Biochemist: The target is salivary lipocalin from Triatominae: MKTIIAVFFFGVVTYAYTPKPPHVVSKCEEKTPKAGFQSSQFFTGTWFVTQAVYVTTSVCHKFDAKMTGSTISVTADGYYEIGNKRDFYNVPCTGTDVTKNGKFTLTCQPKRKSDTSTKNTINVQVDVTVLETDYNKYALVYRCATSGPRITDNYLVLQRKEDDQISNLDKILKSQGLVPDNMISRKKSKNVCIQMPTA

The starting binder is a nanobody, numbered sequentially along its chain: QLQLVESGGGLVQAGGSMRLSCAASGSISFYWTGWHRQAPGKQRELVAAIKTGFIWYDDSVKGRFTISRDNTKNTVYLQMNSLKVEDTAVYYCARLSGIFPMLYYWGQGTQVTVSS

This is the structural model for those sequences.
Amino acid sequence: MKTIIAVFFFGVVTYAYTPKPPHVVSKCEEKTPKAGFQSSQFFTGTWFVTQAVYVTTSVCHKFDAKMTGSTISVTADGYYEIGNKRDFYNVPCTGTDVTKNGKFTLTCQPKRKSDTSTKNTINVQVDVTVLETDYNKYALVYRCATSGPRITDNYLVLQRKEDDQISNLDKILKSQGLVPDNMISRKKSKNVCIQMPTA
Amino acid sequence: QLQLVESGGGLVQAGGSMRLSCAASGSISFYWTGWHRQAPGKQRELVAAIKTGFIWYDDSVKGRFTISRDNTKNTVYLQMNSLKVEDTAVYYCARLSGIFPMLYYWGQGTQVTVSS
């Protein structure tokens, strides 16, 4: 049994999951947000990442969001694979809903939970454009993360429930120039995800 | 702080070959490590990358370029064959660590010039 046997042994999952490097760009793309966006309906409760264009760990994460006045708080705590290790990170993010139009800038401070040092605070700017959402089932977002001269982007499908079936999702993806069959999905990649700790 | 030092660039005629090296001051085995290039007036683009168990190439270089590494030396190589004028660029070595851009490390770059 060769490398093909290992791929075939995880068959269905490995067809849907192709390791790719992060998508590094020189600048974030400008995207048109959803018309009539309602920030307070979007920034509440939990969103699960269920699909992505580029492989990192993003299809295994969730975001807990809260909005108080114009202040946005998002928590993206979870397991992140860096090198050959999966470590738990606390990832608090904050921002202000200045434009009220579905484009947001968050400042995130990821910190490995096992790291006892308090000196190494690192800021990542995360620009989010909400492309489509019905607020109570799904969203499609463009996410662009910046740290100094280093920029990566992605498209993410978010769902309120991990296993939900979203009508017309493929049509929505195609309308944004995405190819649904080329996306990495949580359903097709179940063996690569680690569940969040229950506490 | 991881440091990356490129070497091996220069001038070569079209159809020729060149080998780039990237020496890392730390481990690269389980990180995507590889080469981006930036031609004048263009964005920096990923050319080839390697990680334990995986190799990725851009379509424009498949069959012409080969990425490899020596883990005992923490060094990544790019063998470039059948070079074309459009391969002219500054080539940057990089180690990429997933979704956290602050964990990306870049070399200073080495110029590759392909003359017709």
């Amino acid at each position: 049994m060769k490398t093909i046997i290992a791929v075939f042994f995880f068959g269905v999952v490995t067809y849907a999951y192709t390791p790719k490097p992060p998508h590094v760009v020189s600048k974030c793309e400008e995207k048109t947000p959803k018309a009539g966006f309602q920030s307070s309906q979007f920034f509440t409760g939990t969103w699960f990442v269920t699909q992505a264009v580029y492989v990192t760990t993003s299809v295994c994460h969730k975001f807990d969001a809260k909005m108080t006045g114009s202040t946005i708080s998002v928590t993206a705590d979870g397991y992140y694979e860096i090198g050959n290790k999966r470590d738990f990170y606390n990832v608090p993010c904050t921002g202000t809903d200045v434009t009220k139009n579905g484009k947001f800038t968050l400042t995130c401070q990821p910190k490995r939970k096992s790291d006892t040092s308090t000196k190494n605070t690192i800021n990542v700017q995360v620009d989010v454009t909400v492309l489509e959402t019905d607020y109570n089932k799904y969203a499609l977002v463009y996410r662009c993360a910046t740290s100094g001269p280093r920029i990566t982007d992605n498209y993410l499908v978010l769902q309120r429930k991990e296993d939900d079936q979203i009508s017309n999702l493929d049509k929505i993806l195609k309308s944004q120039g995405l190819v649904p069959d080329n996306m990495i999905s949580r359903k097709k990649s179940k063996n690569v995800c680690i569940q969040m700790p229950t506490a | 702080q991881l440091q990356l030092v490129e070497s091996g660039g220069g001038l070569v005629q079209a159809g020729g070959s060149m080998r780039l090296s990237c020496a890392a001051s730390g481990s690269i085995s389980f990180y995507w490590t590889g080469w981006h290039r930036q031609a004048p007036g263009k964005q920096r683009e990923l050319v080839a990358a390697i990680k334990t168990g995986f190799i990725w190439y851009d379509d424009s270089v498949k069959g012409r370029f080969t990425i490899s590494r020596d883990n005992t030396k923490n060094t990544v190589y790019l063998q470039m064959n059948s070079l074309k004028v459009e391969d002219t660029a500054v080539y940057y070595c990089a180690r990429l660590s997933g979704i956290f851009p602050m964990l990306y490390y870049w070399g200073q770059g080495t110029q590759v010039t392909v003359s017709s």

Structural biologist: Every structure and effect here is predicted, and none is measured.

Biochemist: In the first trial, is the binder's S97A variant expected to keep, gain or lose binding?

Structural biologist: Likely to lose binding. The replacement removes a hydroxyl from CDR3, but neither version can be placed reliably on the target, so contacts offer no explanation.

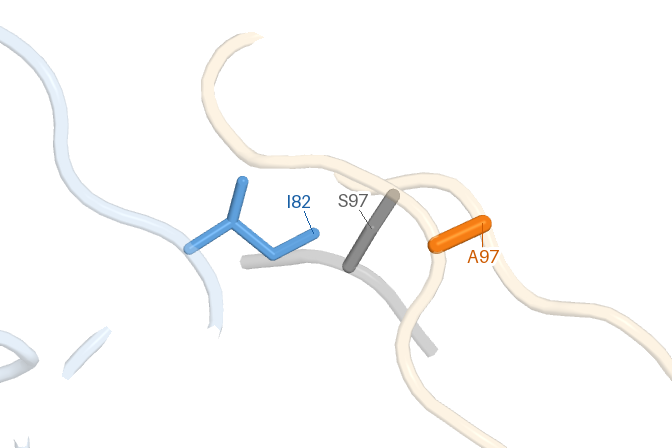
S97A beside target I82, with the old side chain gray, the new one orange and the target blue. Here and below, any dashes link polar atoms that lie close in one sampled model; a bond that most other predictions lack is treated as absent in the text.

Biochemist: I'm deciding whether to order Y104R. Does it bind better or worse than the running best?

Structural biologist: Worse; predicted binding drops. A CDR3 aromatic ring gives way to a flexible, positive side chain. The binding arrangement remains uncertain, and the starting design stays.

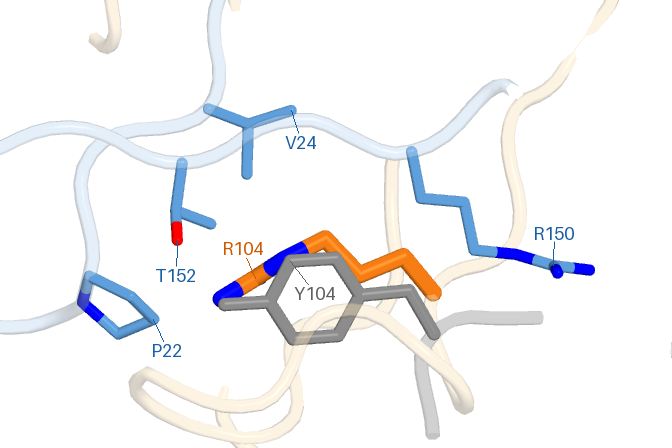
Y104R with target P22, V24, R150 and T152.

Biochemist: Is M102F with Y104D better, worse or the same?

Structural biologist: Better in the prediction, and this pair becomes the running best. CDR3 now has a credible placement: its F102 rests against target P110, I122 and V124, and its D104 makes a backbone hydrogen bond to target R150. A ring plausibly suits that nonpolar patch, and an acid the nearby arginine, but neither replacement can take sole credit.

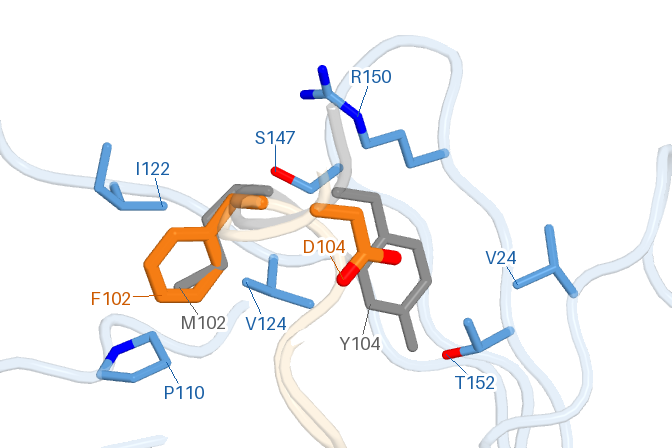
M102F and Y104D with target P110, I122, V124 and R150.

Biochemist: How would you classify F54Y with S97G for affinity: enhancing, neutral or detrimental?

Structural biologist: Detrimental, as modelled. Beforehand, F54 in CDR2 lies against target P19, while binder S97 only grazes target E81, I82 and G83. Afterwards there is no dependable placement. The added hydroxyl or a looser CDR3 could be responsible.

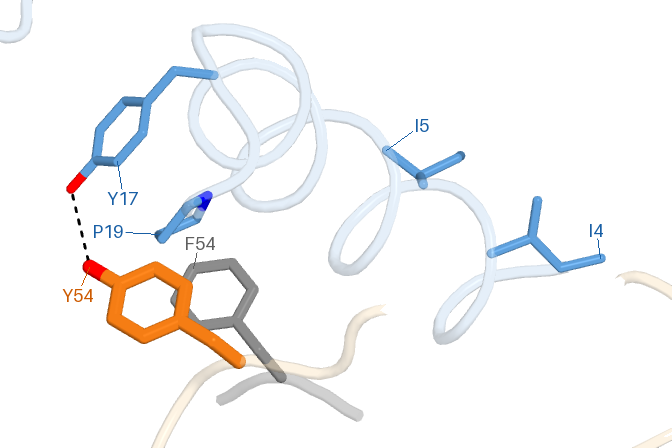
F54Y with target I4, I5, Y17 and P19.

Biochemist: How does P101Q affect the thermodynamic favourability of binding?

Structural biologist: It is predicted to go down. P101 in CDR3 contacts target A145 and R150, whereas the variant has no clear docking position. Proline restricts the backbone, so it may hold the loop in a shape that suits these target strands.

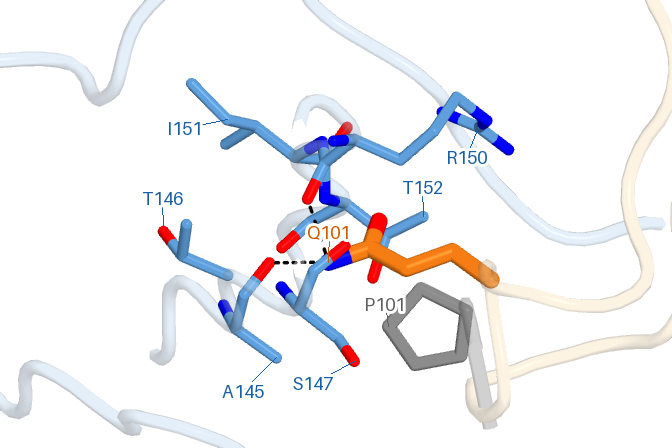
P101Q with target A145, S147, R150 and T152.

Biochemist: Should I expect Y31D to keep, gain or lose binding?

Structural biologist: Expect a large loss. Y31 in CDR1 covers target I82 and G83, and with aspartate the complex becomes uncertain. A short, charged group is probably a poor substitute for a ring on this nonpolar surface.

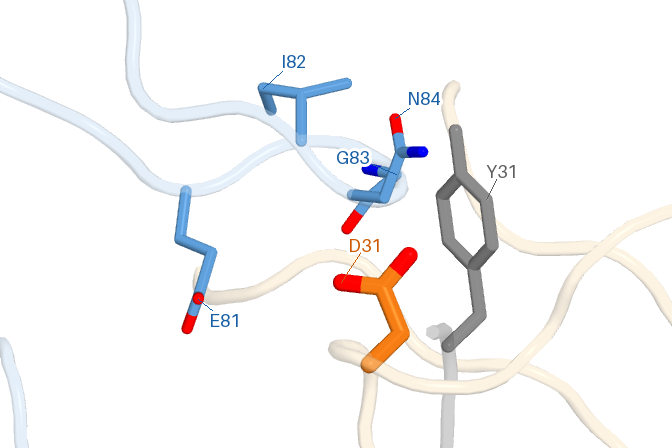
Y31D with target E81, I82, G83 and N84.

Biochemist: If I order L96F, would it bind better or worse than the running best?

Structural biologist: Worse; computed binding falls. L96 in CDR3 sits against target P22 and V24. Phenylalanine is also hydrophobic, so its bulk or flatness may be the problem, though the variant's placement is too uncertain to tell.

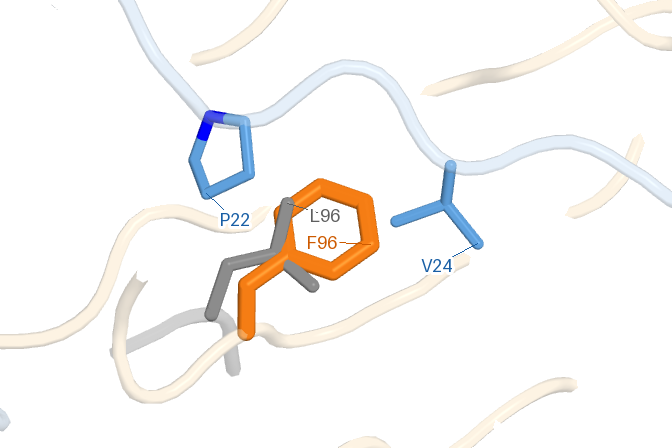
L96F with target P22 and V24.

Biochemist: Is F102Y better, worse or the same for binding?

Structural biologist: Far better, by prediction, and it joins D104 in the running best. Tyrosine keeps phenylalanine's contacts with target P110, I122 and V124. Elsewhere, binder I99 gains target H61, and binder P101 gains target V124 and S147. The hydroxyl has no evident hydrogen-bond partner on the target, so I infer that it helps CDR3 settle more snugly.

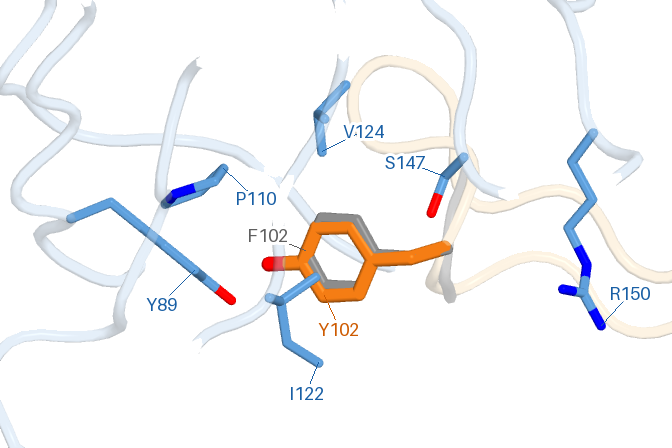
F102Y with target Y89, P110, I122 and V124.

Biochemist: Is Y31N with W56Q enhancing, neutral or detrimental for affinity?

Structural biologist: Strongly detrimental, as computed. Binder Y31 meets target I82 and G83, and W56 in CDR2 meets target P21. With both rings exchanged for polar amides, no reliable arrangement emerges. Lost nonpolar packing is a likely cause, but the two effects cannot be separated.

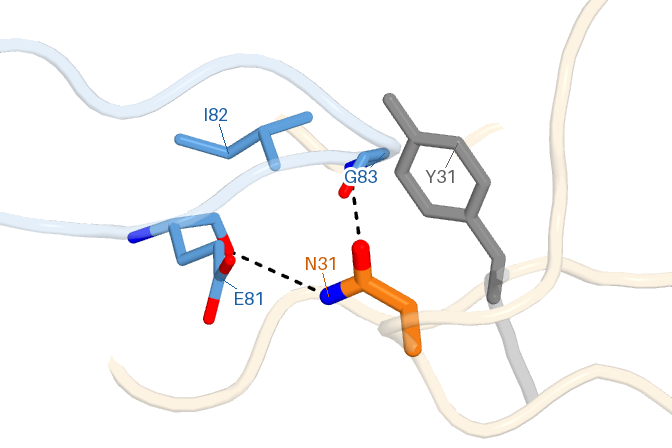
Y31N with target E81, I82 and G83.

Biochemist: What does P101F do to the favourability of binding?

Structural biologist: It goes down sharply in the prediction. Like proline, phenylalanine touches target V124, A145 and S147, but it trades target R150 for T146 and T152. Binder D104 loses its backbone hydrogen bond to target R150, and binder I99 leaves target H61. The larger ring seems to fit at its neighbours' expense.

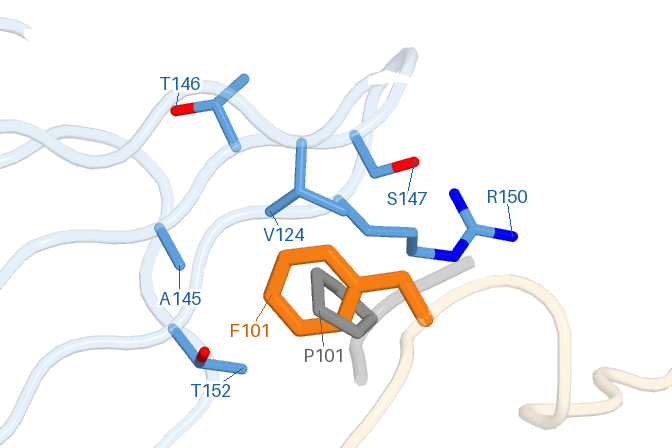
P101F with target V124, A145, T146, S147, R150 and T152.

Biochemist: Is K51R with I99A expected to keep, gain or lose binding?

Structural biologist: Likely to lose a great deal. In CDR2, R51 forms a salt bridge with target E81, where lysine has no lasting contact. In CDR3, A99 keeps target Y80 and adds a backbone hydrogen bond with target E81, but gives up isoleucine's contacts with target V55 and H61. Binder Q43 and S97 also gain hydrogen bonds, while binder W32, H36 and P101 lose packing. The polar gains apparently fail to repay the nonpolar losses, though neither replacement is isolated.

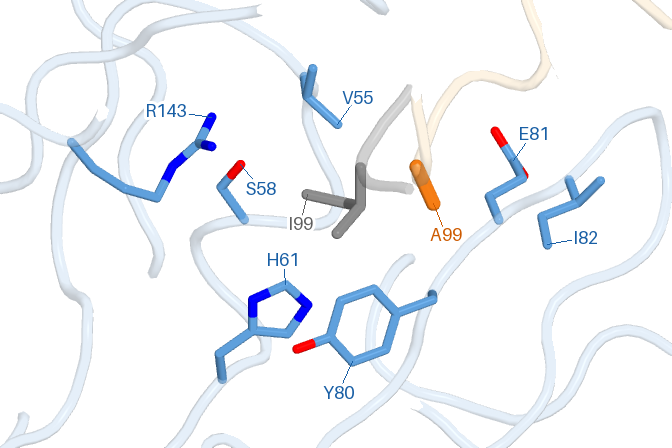
I99A with target V55, H61, Y80 and E81.

Biochemist: Suppose I order P101Q, now alongside Y102. Better or worse than the running best?

Structural biologist: Far worse; predicted binding drops steeply. Here proline nestles against target V124, A145, S147 and R150, and glutamine again leaves the complex unresolved. Since phenylalanine also fares badly, proline's compact, rigid shape probably matters more than hydrophobicity alone.

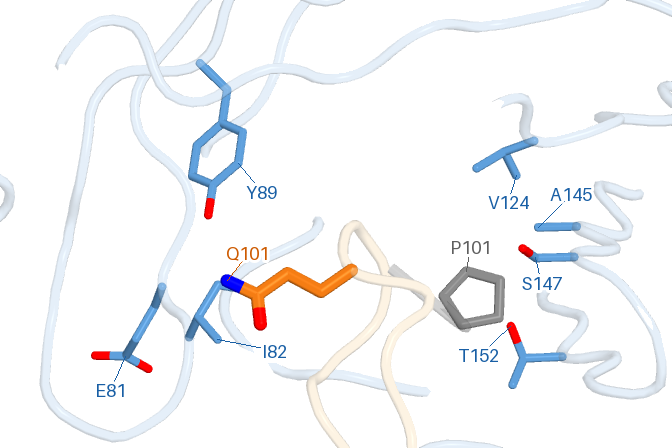
P101Q laid onto the earlier design's pose, with target V124, A145, S147 and T152.

Biochemist: Can you tell me whether Y102L is better, worse or the same?

Structural biologist: Far worse, as modelled. Leucine keeps target I122 but loses P110 and V124, and the binder shifts. Its I99 and P101 lose packing too, although its K51 and D104 gain salt bridges with target E81 and R150, respectively. This patch seems to need the breadth of an aromatic ring.

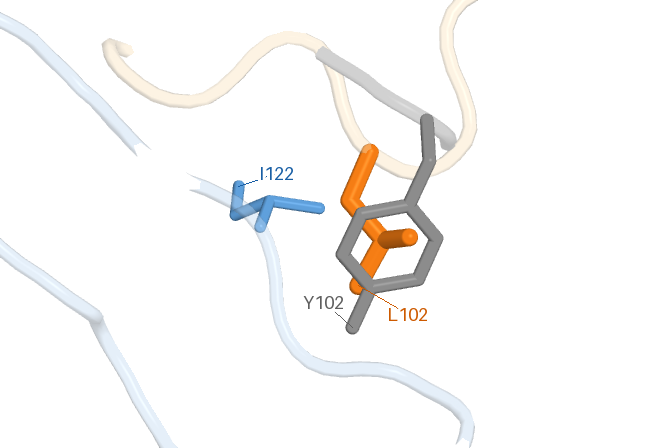
Y102L with target I122, the old binder laid onto the new pose.

Biochemist: Would you class F30G as enhancing, neutral or detrimental?

Structural biologist: Enhancing for predicted affinity, so it is carried forward. F30 in CDR1 presses on target G83 and N84, which glycine merely brushes. Binder S29 now hydrogen-bonds to target N84, binder W32 reaches target V55, and binder A49 meets target P21. In exchange, W32 leaves target P19 and K20, and binder H36 leaves target V24. Less bulk or a freer backbone may let CDR1 seat itself better.

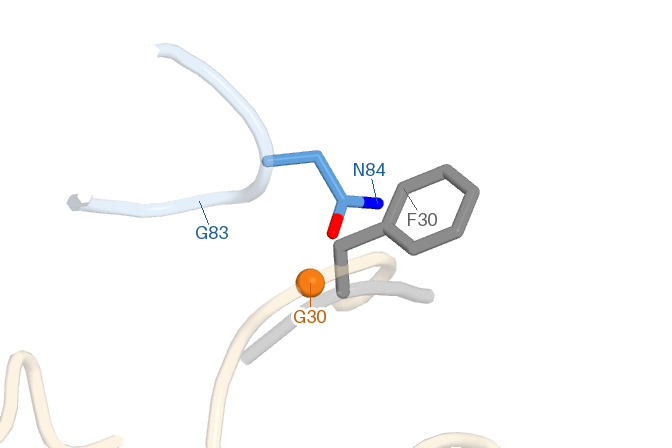
F30G with target G83 and N84.

Biochemist: How is the favourability of binding affected by Y31F?

Structural biologist: It is predicted to be about unchanged, and the running best keeps tyrosine. Either ring covers target I82 and G83. Given the losses with aspartate and with the pair containing asparagine, the ring appears important and the hydroxyl dispensable.

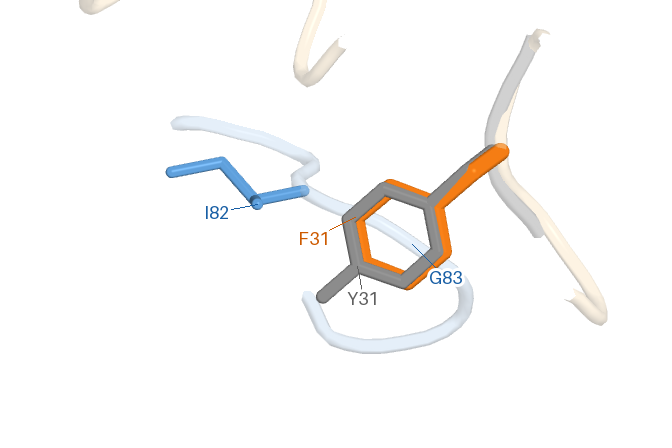
Y31F with target I82 and G83.

Biochemist: Would L103M be expected to keep, gain or lose binding?

Structural biologist: Likely to lose heavily. L103 in CDR3 leans on target I82, whereas methionine finds no stable contact, and binder S29 loses its hydrogen bond to target N84. Branched leucine may brace this region better than a flexible chain can.

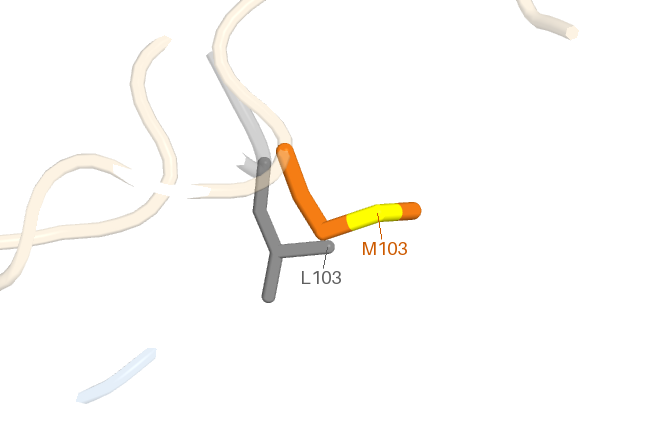
L103M, with the old binder laid onto the new pose.

Biochemist: Which design ranks highest overall?

Structural biologist: The one carrying F30G, M102Y and Y104D, predicted to bind far better than the start: QLQLVESGGGLVQAGGSMRLSCAASGSISGYWTGWHRQAPGKQRELVAAIKTGFIWYDDSVKGRFTISRDNTKNTVYLQMNSLKVEDTAVYYCARLSGIFPYLDYWGQGTQVTVSS

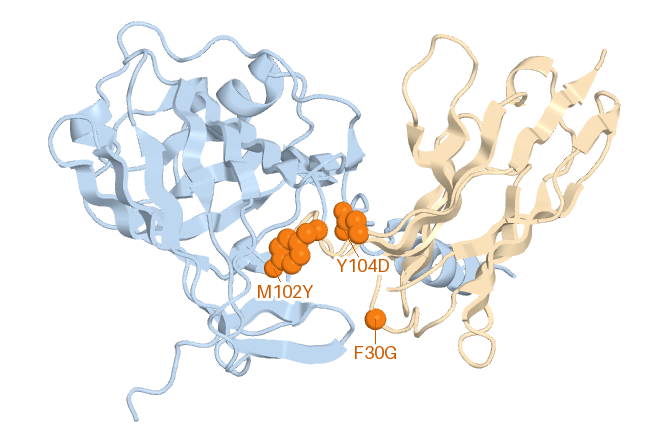
The final complex, with the target pale blue, the binder pale orange and the side chains that differ from the start as orange spheres.

Biochemist: So what does this target want from a binder?

Structural biologist: The predictions favour a closely fitting, largely nonpolar CDR3. That means tyrosine at 102 against target P110, I122 and V124, proline at 101 against the target strands around A145 and R150, and leucines at 96 and 103. Binder I99 and F100 cover target Y80 and I82. Binder D104 makes a backbone hydrogen bond to target R150, though aspartate's own benefit is never isolated.

In CDR1, they favour glycine over phenylalanine at 30, with S29 bonding to target N84, and an aromatic ring at 31. Binder W32, F54 and W56 cover the target's proline-rich loop from P19 to P22.

They disfavour exchanging contacting rings for small polar groups, replacing binder P101, reshaping those leucines, and accepting new salt bridges at the cost of nonpolar packing.